# A helical minibinder and a small secreted fungal protein

The target was a small secreted protein from the leotiomyceta fungi, or possibly one domain of it.

Target sequence: MKFFLLVAAVAVPALAMPEAEGVSLNPRDKVKLNQYRTLDDCEHDRNILFHAAPVSGKCYELDGQTGAFFYNTGGYLRSHSFDDHGCGGTSHKLQRYTGRCVERGSQNSVKMW

Starting binder, 69 residues: QSALQTMYEQMLNHYRDIAKKNPGKSFEEKIKIFEAPVEEEVKDADNPQKAANLKLAFKLVVEYFRANQ

Predicted structure:
Amino acid sequence: MKFFLLVAAVAVPALAMPEAEGVSLNPRDKVKLNQYRTLDDCEHDRNILFHAAPVSGKCYELDGQTGAFFYNTGGYLRSHSFDDHGCGGTSHKLQRYTGRCVERGSQNSVKMW
Amino acid sequence: QSALQTMYEQMLNHYRDIAKKNPGKSFEEKIKIFEAPVEEEVKDADNPQKAANLKLAFKLVVEYFRANQ
């Protein structure tokens, strides 16, 4: 599993070779939408208001108390937030290849698919 | 865990999902399918370092699966 050695022609930083062997796949498989009152609570994973493992294609409402949310697409889903309830209105594409906290702003719903 | 490491791990998962959903396609065809969403993320990147990291993670994932095809 030494793929890194096989393709060393690319001038790359030393990724912890990470994930080939011994790396847990649970983080990569986790699809997550967690809601928090504040960005600070989100960044420290405290005082969670709601948590979900989003179902592909289902719209999730951001609660009235939610000031920030954490999302993780697992790498294989798209994720957008929406200005209106029911995943309507202006759509905002969220980054696919990461998990991160996002301030709510004007957003009222989130969908992953 | 670094941003690059996270991108790499999630891209591994994404390619595996593409391969699972496209069992009749060649490696090169599956790579083309995988390339499109990565290019979208690169285009949408809000700084050059993020774009560079996405490109690097993509290359490493492709090289990993090429060696194991």
């Amino acid at each position: 599993m030494k793929f890194f050695l096989l393709v060393a022609a690319v001038a790359v930083p030393a990724l912890a070779m990470p994930e080939a062997e011994g790396v847990s796949l649970n983080p990569r498989d986790k699809v997550k939408l967690n809601q928090y009152r504040t960005l600070d609570d989100c960044e420290h994973d405290r005082n969670i208001l709601f948590h979900a493992a989003p179902v592909s294609g289902k719209c999730y409402e951001l609660d009235g108390q939610t000031g920030a949310f954490f999302y993780n697409t697992g790498g294989y889903l798209r994720s957008h937030s929406f200005d209106d309830h029911g995943c309507g209105g202006t759509s905002h594409k969220l980054q696919r290849y990461t998990g991160r906290c996002v301030e709510r702003g004007s957003q009222n719903s989130v969908k992953m698919w | 865990q670094s941003a690059l490491q996270t991108m790499y791990e999630q891209m591994l998962n994404h390619y595996r999902d593409i391969a699972k959903k496209n069992p009749g396609k060649s490696f090169e065809e599956k790579i083309k399918i995988f390339e499109a969403p990565v290019e979208e993320e690169v285009k949408d990147a809000d700084n050059p370092q993020k774009a560079a990291n996405l490109k690097l993670a993509f290359k490493l994932v492709v090289e990993y699966f090429r060696a194991n095809q």

All structures and outcomes described here were computed predictions, and none was tested by experiment.

The site centred on two target loops, one carrying Gly74, Gly75 and Tyr76, the other Gln95, Arg96, Tyr97 and Thr98. Adjoining strands contributed Asn72, Lys93 and Arg100. This surface offered exposed backbone, aromatic rings and positive charge to the binder's three helices. Each variant was made from, and compared with, the best design so far, called the template.

## N13F and E40K

In the N13F/E40K variant, the predicted bond with the target was far weaker than in the template. No reliable binding pose emerged. On binder helix 1, Asn13 had hydrogen-bonded to the backbone of target Arg28 and Gly74, which a phenyl ring cannot do. On helix 2, Glu40 had formed a salt bridge with target Lys93, and lysine reversed its charge. Either change could have been responsible.

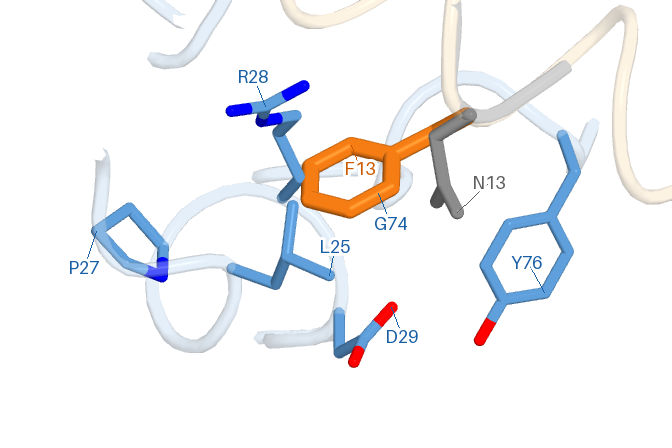
N13F overlaid on the template's pose near target Arg28, Gly74 and Tyr76, with the old side chain gray, the new one orange and target residues blue. Each close-up shows one of several predicted models, with close polar atoms joined by dashes; the text counts only contacts that most of the models share.

## E41P and K50Q

E41P with K50Q gave a far worse predicted binder, with no dependable placement on the target. Binder Glu41 had paired with target Lys93, hydrogen-bonded to the Arg96 backbone and lain against Gln95 through Tyr97. Proline removed that carboxylate and probably distorted helix 2. The effect of replacing Lys50 on helix 3, which had bonded to target Gln95, could not be separated.

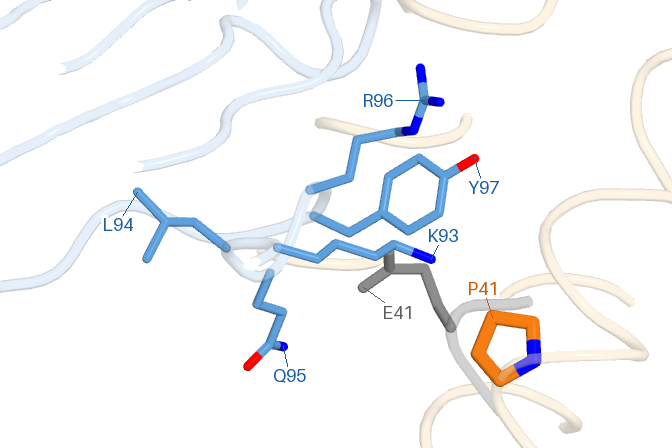
E41P overlaid on the template's pose, beside target Lys93 through Tyr97.

## F34W and K55R

Per the model, F34W with K55R probably boosted affinity. Neither side chain offered a direct explanation: position 34 on helix 2 only grazed target Tyr97, before and after, and position 55 on helix 3 made no lasting contact.

The pose shifted, however. Binder His14 gained a hydrogen bond to target Arg96, the binder's Asp44 backbone bonded to target Gln95, and binder Asp46 formed a salt bridge with target Arg100. These gains may have outweighed the loss of His14's bond to the target Gly75 backbone and of binder Val38's contact with Tyr97. This variant became the template.

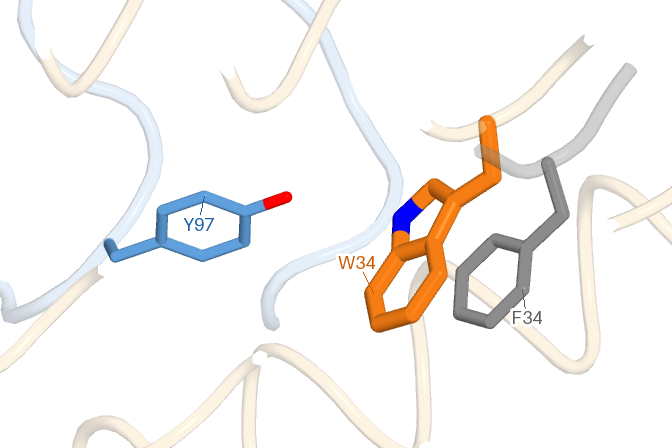
F34W beside target Tyr97.

## P37A and D44E

When P37A and D44E were introduced into helix 2, predicted binding weakened greatly, and the complex became uncertain. Binder Pro37 had only brushed target Arg96, whereas Asp44 had held target Lys93 by its charge and Gln95 by its backbone. Glutamate kept the charge, so its extra length, or a helix reshaped without proline, may have spoiled the fit.

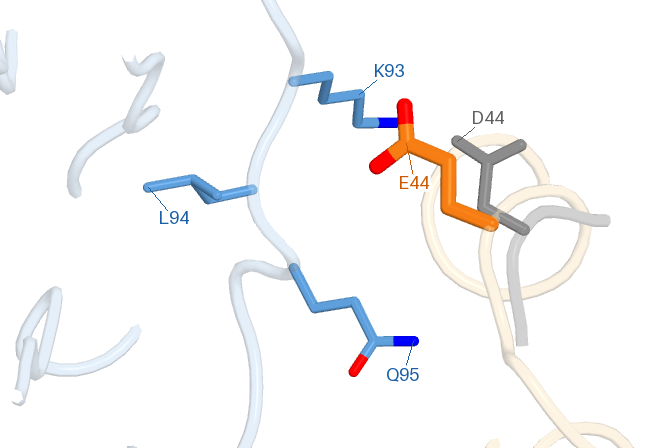
D44E overlaid on the template's pose, near target Lys93 and Gln95.

## Y8W and N13R

In the Y8W/N13R variant, the modelled association was much weaker than the template's. Binder Tyr8 had rested on target Ala16, while Trp8 met Pro18. Binder Arg13 exchanged asparagine's bond to the target Gly74 backbone for one to the Ser24 backbone, and lay against Pro27 and the like-charged Lys30. The shifted binder gained bonds to target Gly75 but lost its Asp44 and Asp46 links to Gln95 and Arg100, apparently a poor trade.

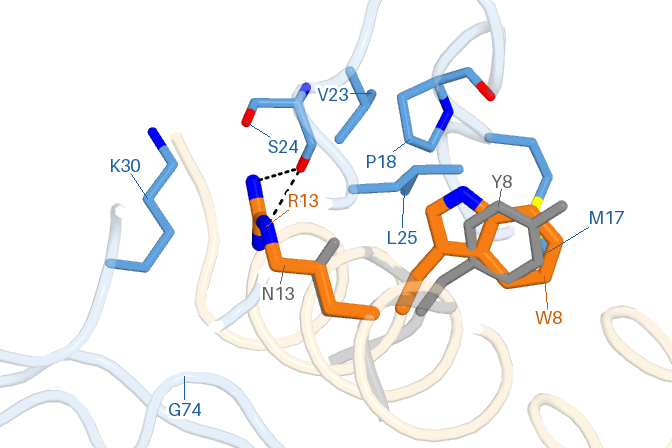
N13R and Y8W near target Pro18, Ser24, Lys30 and Gly74, with the template overlaid on the new pose.

## Y64M and N68W

Y64M with N68W made a much poorer binder in the prediction. On helix 3, Met64 kept tyrosine's contact with target Pro18, and Trp68 skimmed target Glu19. The cost probably arose elsewhere: as the pose moved, binder Gln10 switched its backbone partner from target Thr98 to Gly75, and binder Glu40 lost its salt bridge to Lys93.

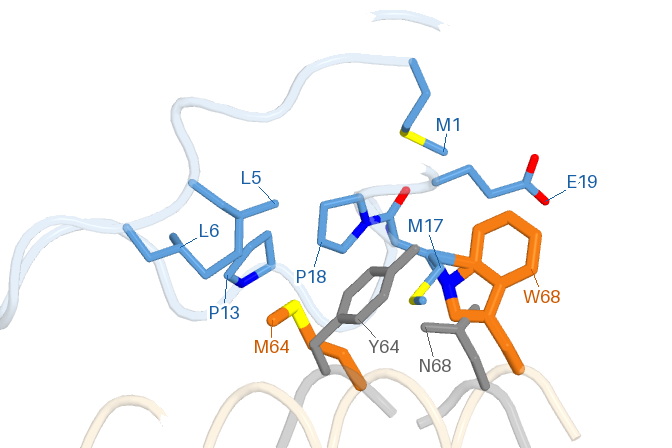
Y64M and N68W near target Pro18 and Glu19.

## H14Q and R16K

According to the model, H14Q with R16K probably lowered affinity sharply, leaving no well-defined complex. Binder His14 had nestled among target Gly75, Tyr76, Arg96 and Tyr97, hydrogen-bonding to the latter pair. Glutamine can form hydrogen bonds but lacks a flat ring for packing. Binder Arg16 had scarcely reached the target, making the histidine the likelier loss.

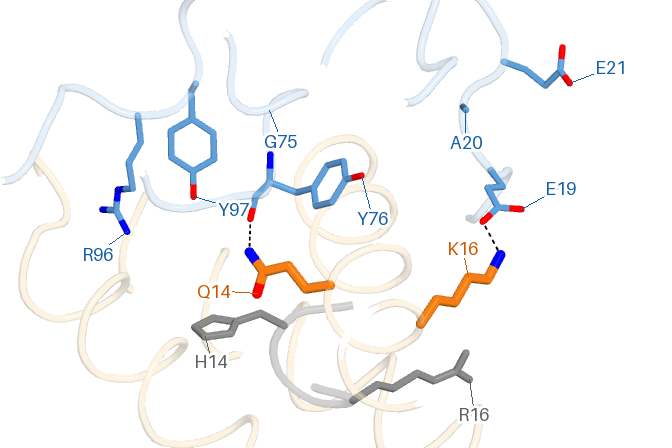
H14Q and R16K with target Gly75, Tyr76, Arg96 and Tyr97.

## N13Q and A45L

With N13Q and A45L introduced, binding was expected to weaken greatly. Binder Gln13 kept an amide but, being a methylene longer, lost the bond to the target Gly74 backbone, suggesting that reach mattered. Binder loop position 45 stayed marginal to target Gln95. The altered pose also broke the links from binder Glu40, Asp44 and Asp46 to target Lys93, Gln95 and Arg100, respectively.

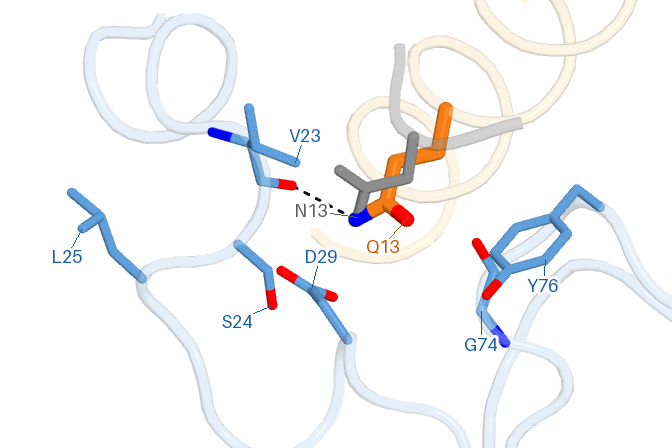
N13Q near target Gly74 and Tyr76.

## E9D and Q10M

The E9D/Q10M variant's computed hold on the target was far weaker than the template's, and its pose was unresolved. Binder Glu9 had been peripheral, but Gln10 had hydrogen-bonded to target Asn72 and the Thr98 backbone. Methionine offered similar bulk without the amide, a plausible cause of the decline.

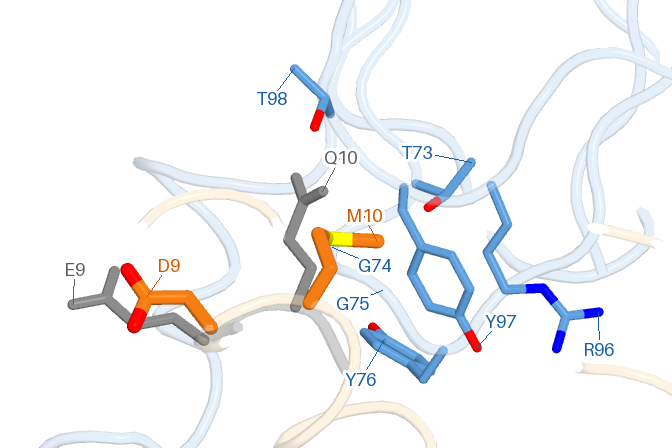
Q10M and E9D overlaid on the template's pose, near target Gly75, Tyr97 and Thr98.

## H14P and E41A

H14P with E41A yielded a far worse predicted binder, which adopted a different pose. Binder Pro14 retained only a glancing contact with target Tyr76 and probably strained helix 1. Binder Ala41 lay against target Tyr76 and Arg96 but could not reproduce glutamate's salt bridge or hydrogen bond. Both helices thus lost polar attachments to the same target loop.

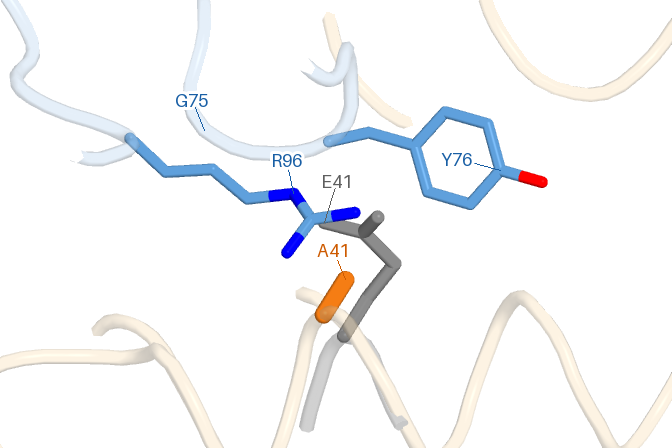
E41A near target Gly75, Tyr76 and Arg96, with the template overlaid on the new pose.

## M11Y and A45N

Per the model, M11Y with A45N probably cut affinity severely, and no trustworthy pose remained. Binder Met11 had pressed against target Tyr97, where a flexible side chain may have fitted better than a rigid, bulkier ring. Binder Ala45 had hardly met the target, although an effect on its loop could not be excluded.

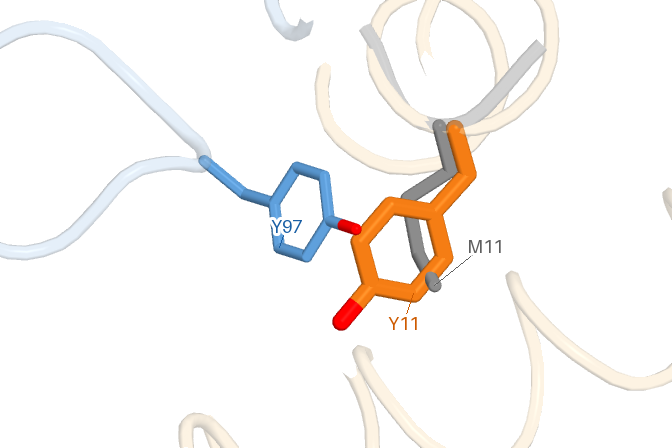
M11Y overlaid on the template's pose, beside target Tyr97.

## D17S and L54I

When D17S and L54I were introduced, predicted binding improved. Both positions kept their partners: Ser17 on helix 1 lay against target Tyr76, and Ile54 on helix 3 against target Tyr97. A smaller, neutral residue and a differently branched one may have let the helices settle more favorably around these rings.

In the adjusted pose, binder Thr6 met target Thr98 and binder Met7 met Tyr97. Binder Gln10 gave up its Tyr97 contact and Thr98 backbone bond, and binder His14 its bond to Arg96. Both replacements were carried forward in the new template.

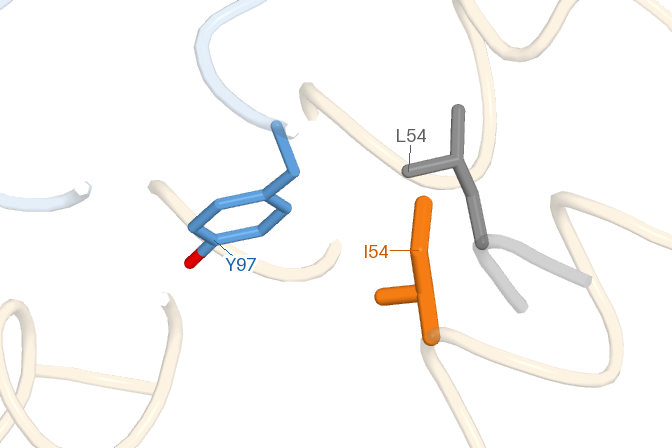
L54I beside target Tyr97.

## H14K and E35R

In the H14K/E35R variant, the predicted bond was far weaker than in the template, with no settled pose. Binder His14 had still hydrogen-bonded to target Tyr97 and contacted Gly75 and Arg96. Lysine removed the ring and put positive charge where Arg96 could repel it. Binder Glu35 had made no stable contact, but arginine there added further positive charge against a basic site.

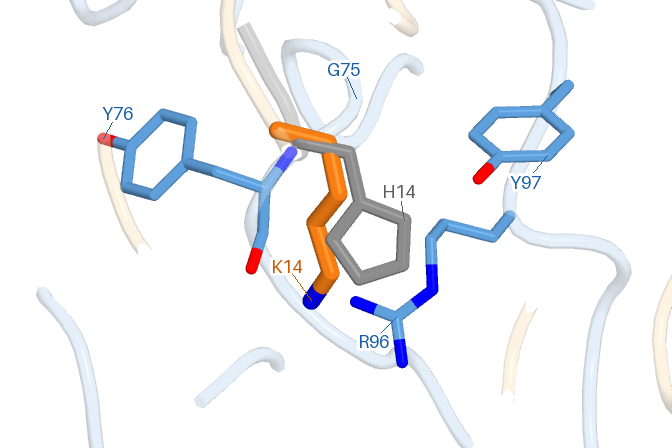
H14K overlaid on the template's pose, among target Gly75, Tyr76, Arg96 and Tyr97.

## L12W and E40D

L12W with E40D brought essentially no change in predicted binding. Binder Trp12 reached target Pro18, and binder Gln5 met target Leu15, without evident net benefit. Binder Glu40 by then only brushed target Lys93, so the shorter, still acidic aspartate probably had little to lose.

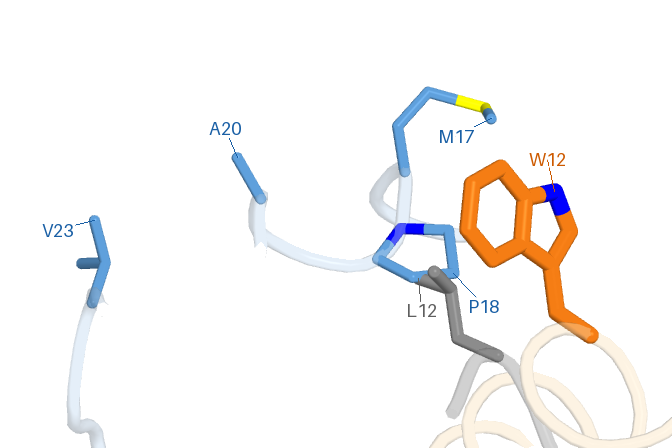
L12W near target Met17, Pro18 and Ala20.

## E9N and F58Q

By the model's estimate, E9N with F58Q probably left affinity about the same. Binder Asn9 lightly touched target Asn26 and Asp29, while position 58 on helix 3 remained outside the interface. A shift added hydrogen bonds to target Arg28 and packing against Tyr76 but parted binder His14 from target Gly75, changes that may have balanced.

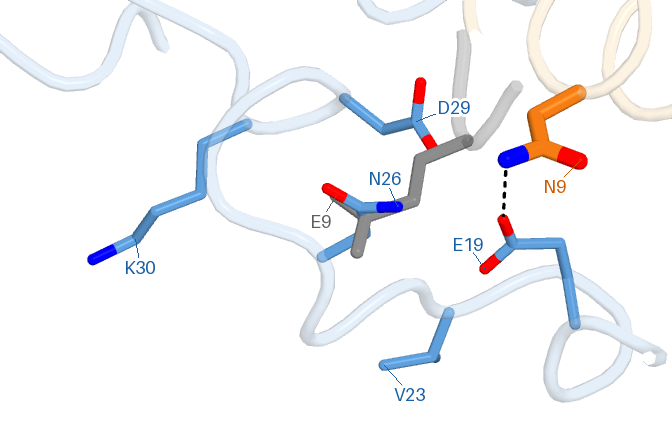
E9N near target Asn26, Asp29 and Lys30.

## L12K and K59D

With L12K and K59D in the binder, binding was expected to stay about the same. Neither position engaged the target steadily, before or after, which probably explained the tolerance of new charges. Binder Gln1 and Thr6 picked up target Arg28, while binder His14 again lost contact with Gly75. The template was retained.

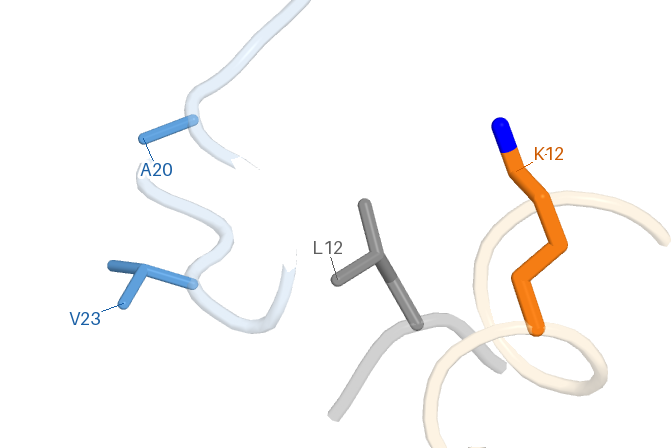
L12K near target Ala20 and Val23.

## R16W and Y64N

The R16W/Y64N variant's modelled grip was much weaker than the template's, and it could not be placed reliably. The contacts did not explain this: binder Arg16 had merely grazed target Ala20, and binder Tyr64 had no persistent target partner in this template.

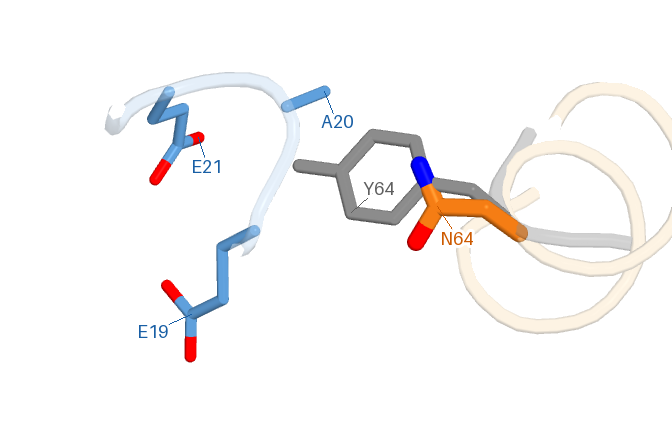
Y64N overlaid on the template's pose, near target Glu19, Ala20 and Glu21.

## Q10M and E35Y

Q10M with E35Y produced a far worse computed binder. Binder Met10 still fitted against target Gly74, Gly75 and Thr98 and also met Tyr97, but glutamine's hydrogen bonds to Asn72 and the Gly75 backbone disappeared. Binder Thr6 and Met7 left target Thr98, and binder Lys50 lost its bond to the Tyr97 backbone. Position 35 stayed clear of the target. As with E9D/Q10M, a nonpolar chain appeared unable to stand in for the amide.

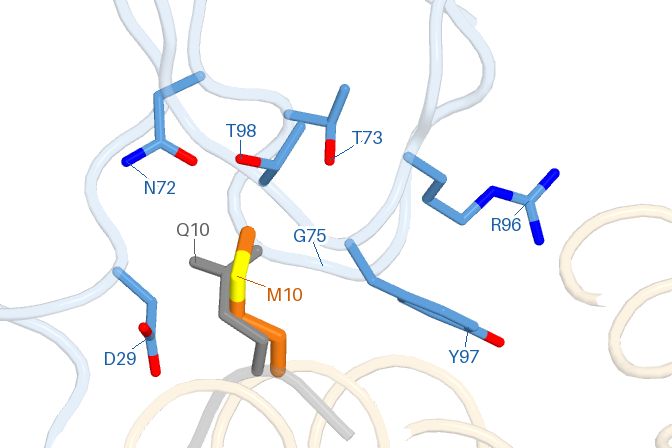
Q10M among target Asn72, Gly75, Tyr97 and Thr98.

## E35D and E40Y

Per the model, E35D with E40Y probably reduced affinity greatly, giving no credible pose. The old contacts explained little, since binder Glu35 had no steady partner and Glu40 only skirted target Lys93. Aspartate had been tolerated at position 40, so lost negative charge or added bulk was a possible cause.

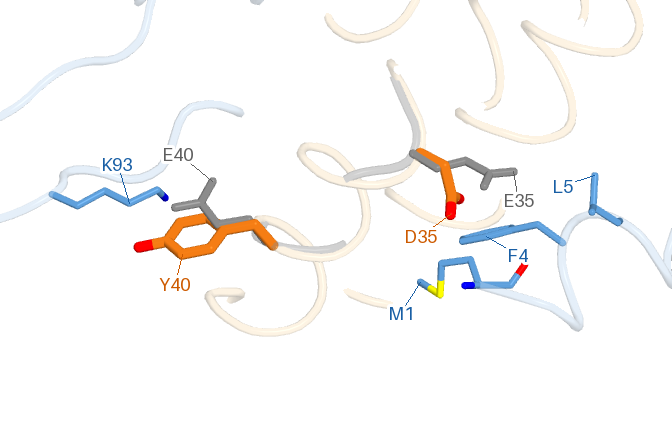
E40Y and E35D overlaid on the template's pose, with target Phe4, Leu5 and Lys93.

## The design carrying D17S, F34W, L54I and K55R

The best design overall combined these four replacements and was predicted to bind far better than the starting binder, through a confidently modelled interface.

Final sequence: QSALQTMYEQMLNHYRSIAKKNPGKSFEEKIKIWEAPVEEEVKDADNPQKAANIRLAFKLVVEYFRANQ

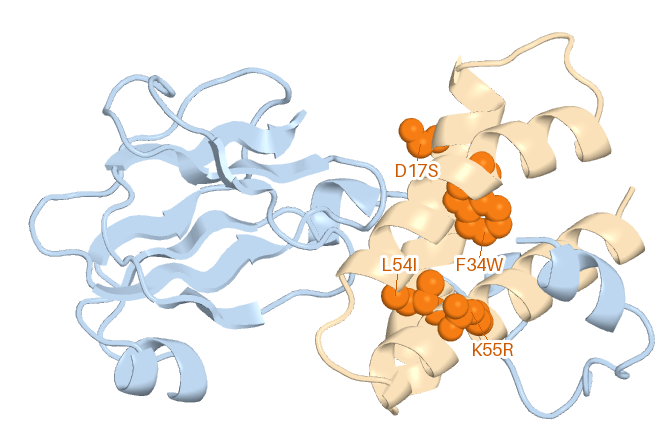
The whole final complex, with the target pale blue, the binder pale orange and the side chains of D17S, F34W, L54I and K55R as orange spheres.

## What the target asked of a binder

Because replacements came in pairs, preferences at single positions remained inferences. On binder helix 1, the predictions favored closely fitted polar groups: Gln10 for target Asn72 and Gly75, the short amide of Asn13 for the Gly74 backbone, and the His14 ring against Arg96 and Tyr97. They favored aliphatic packing around target Tyr97, from binder Met7, Met11 and Ile54, and a small Ser17 beside target Tyr76. Acidic binder residues Glu41, Asp44 and Asp46 complemented the target's Lys93, Arg96 and Arg100, while binder Lys50 bonded to Gln95 and the Tyr97 backbone.

The predictions disfavored proline at binder positions 14 and 41, loss of the amide at 10 or the ring at 14, larger side chains at 11, 13 and 44, and lysine or tyrosine at 40. Positions 12, 58 and 59 tolerated the changes tried. Other peripheral replacements accompanied both gains and large losses, so even a residue with little target contact could not be assumed neutral.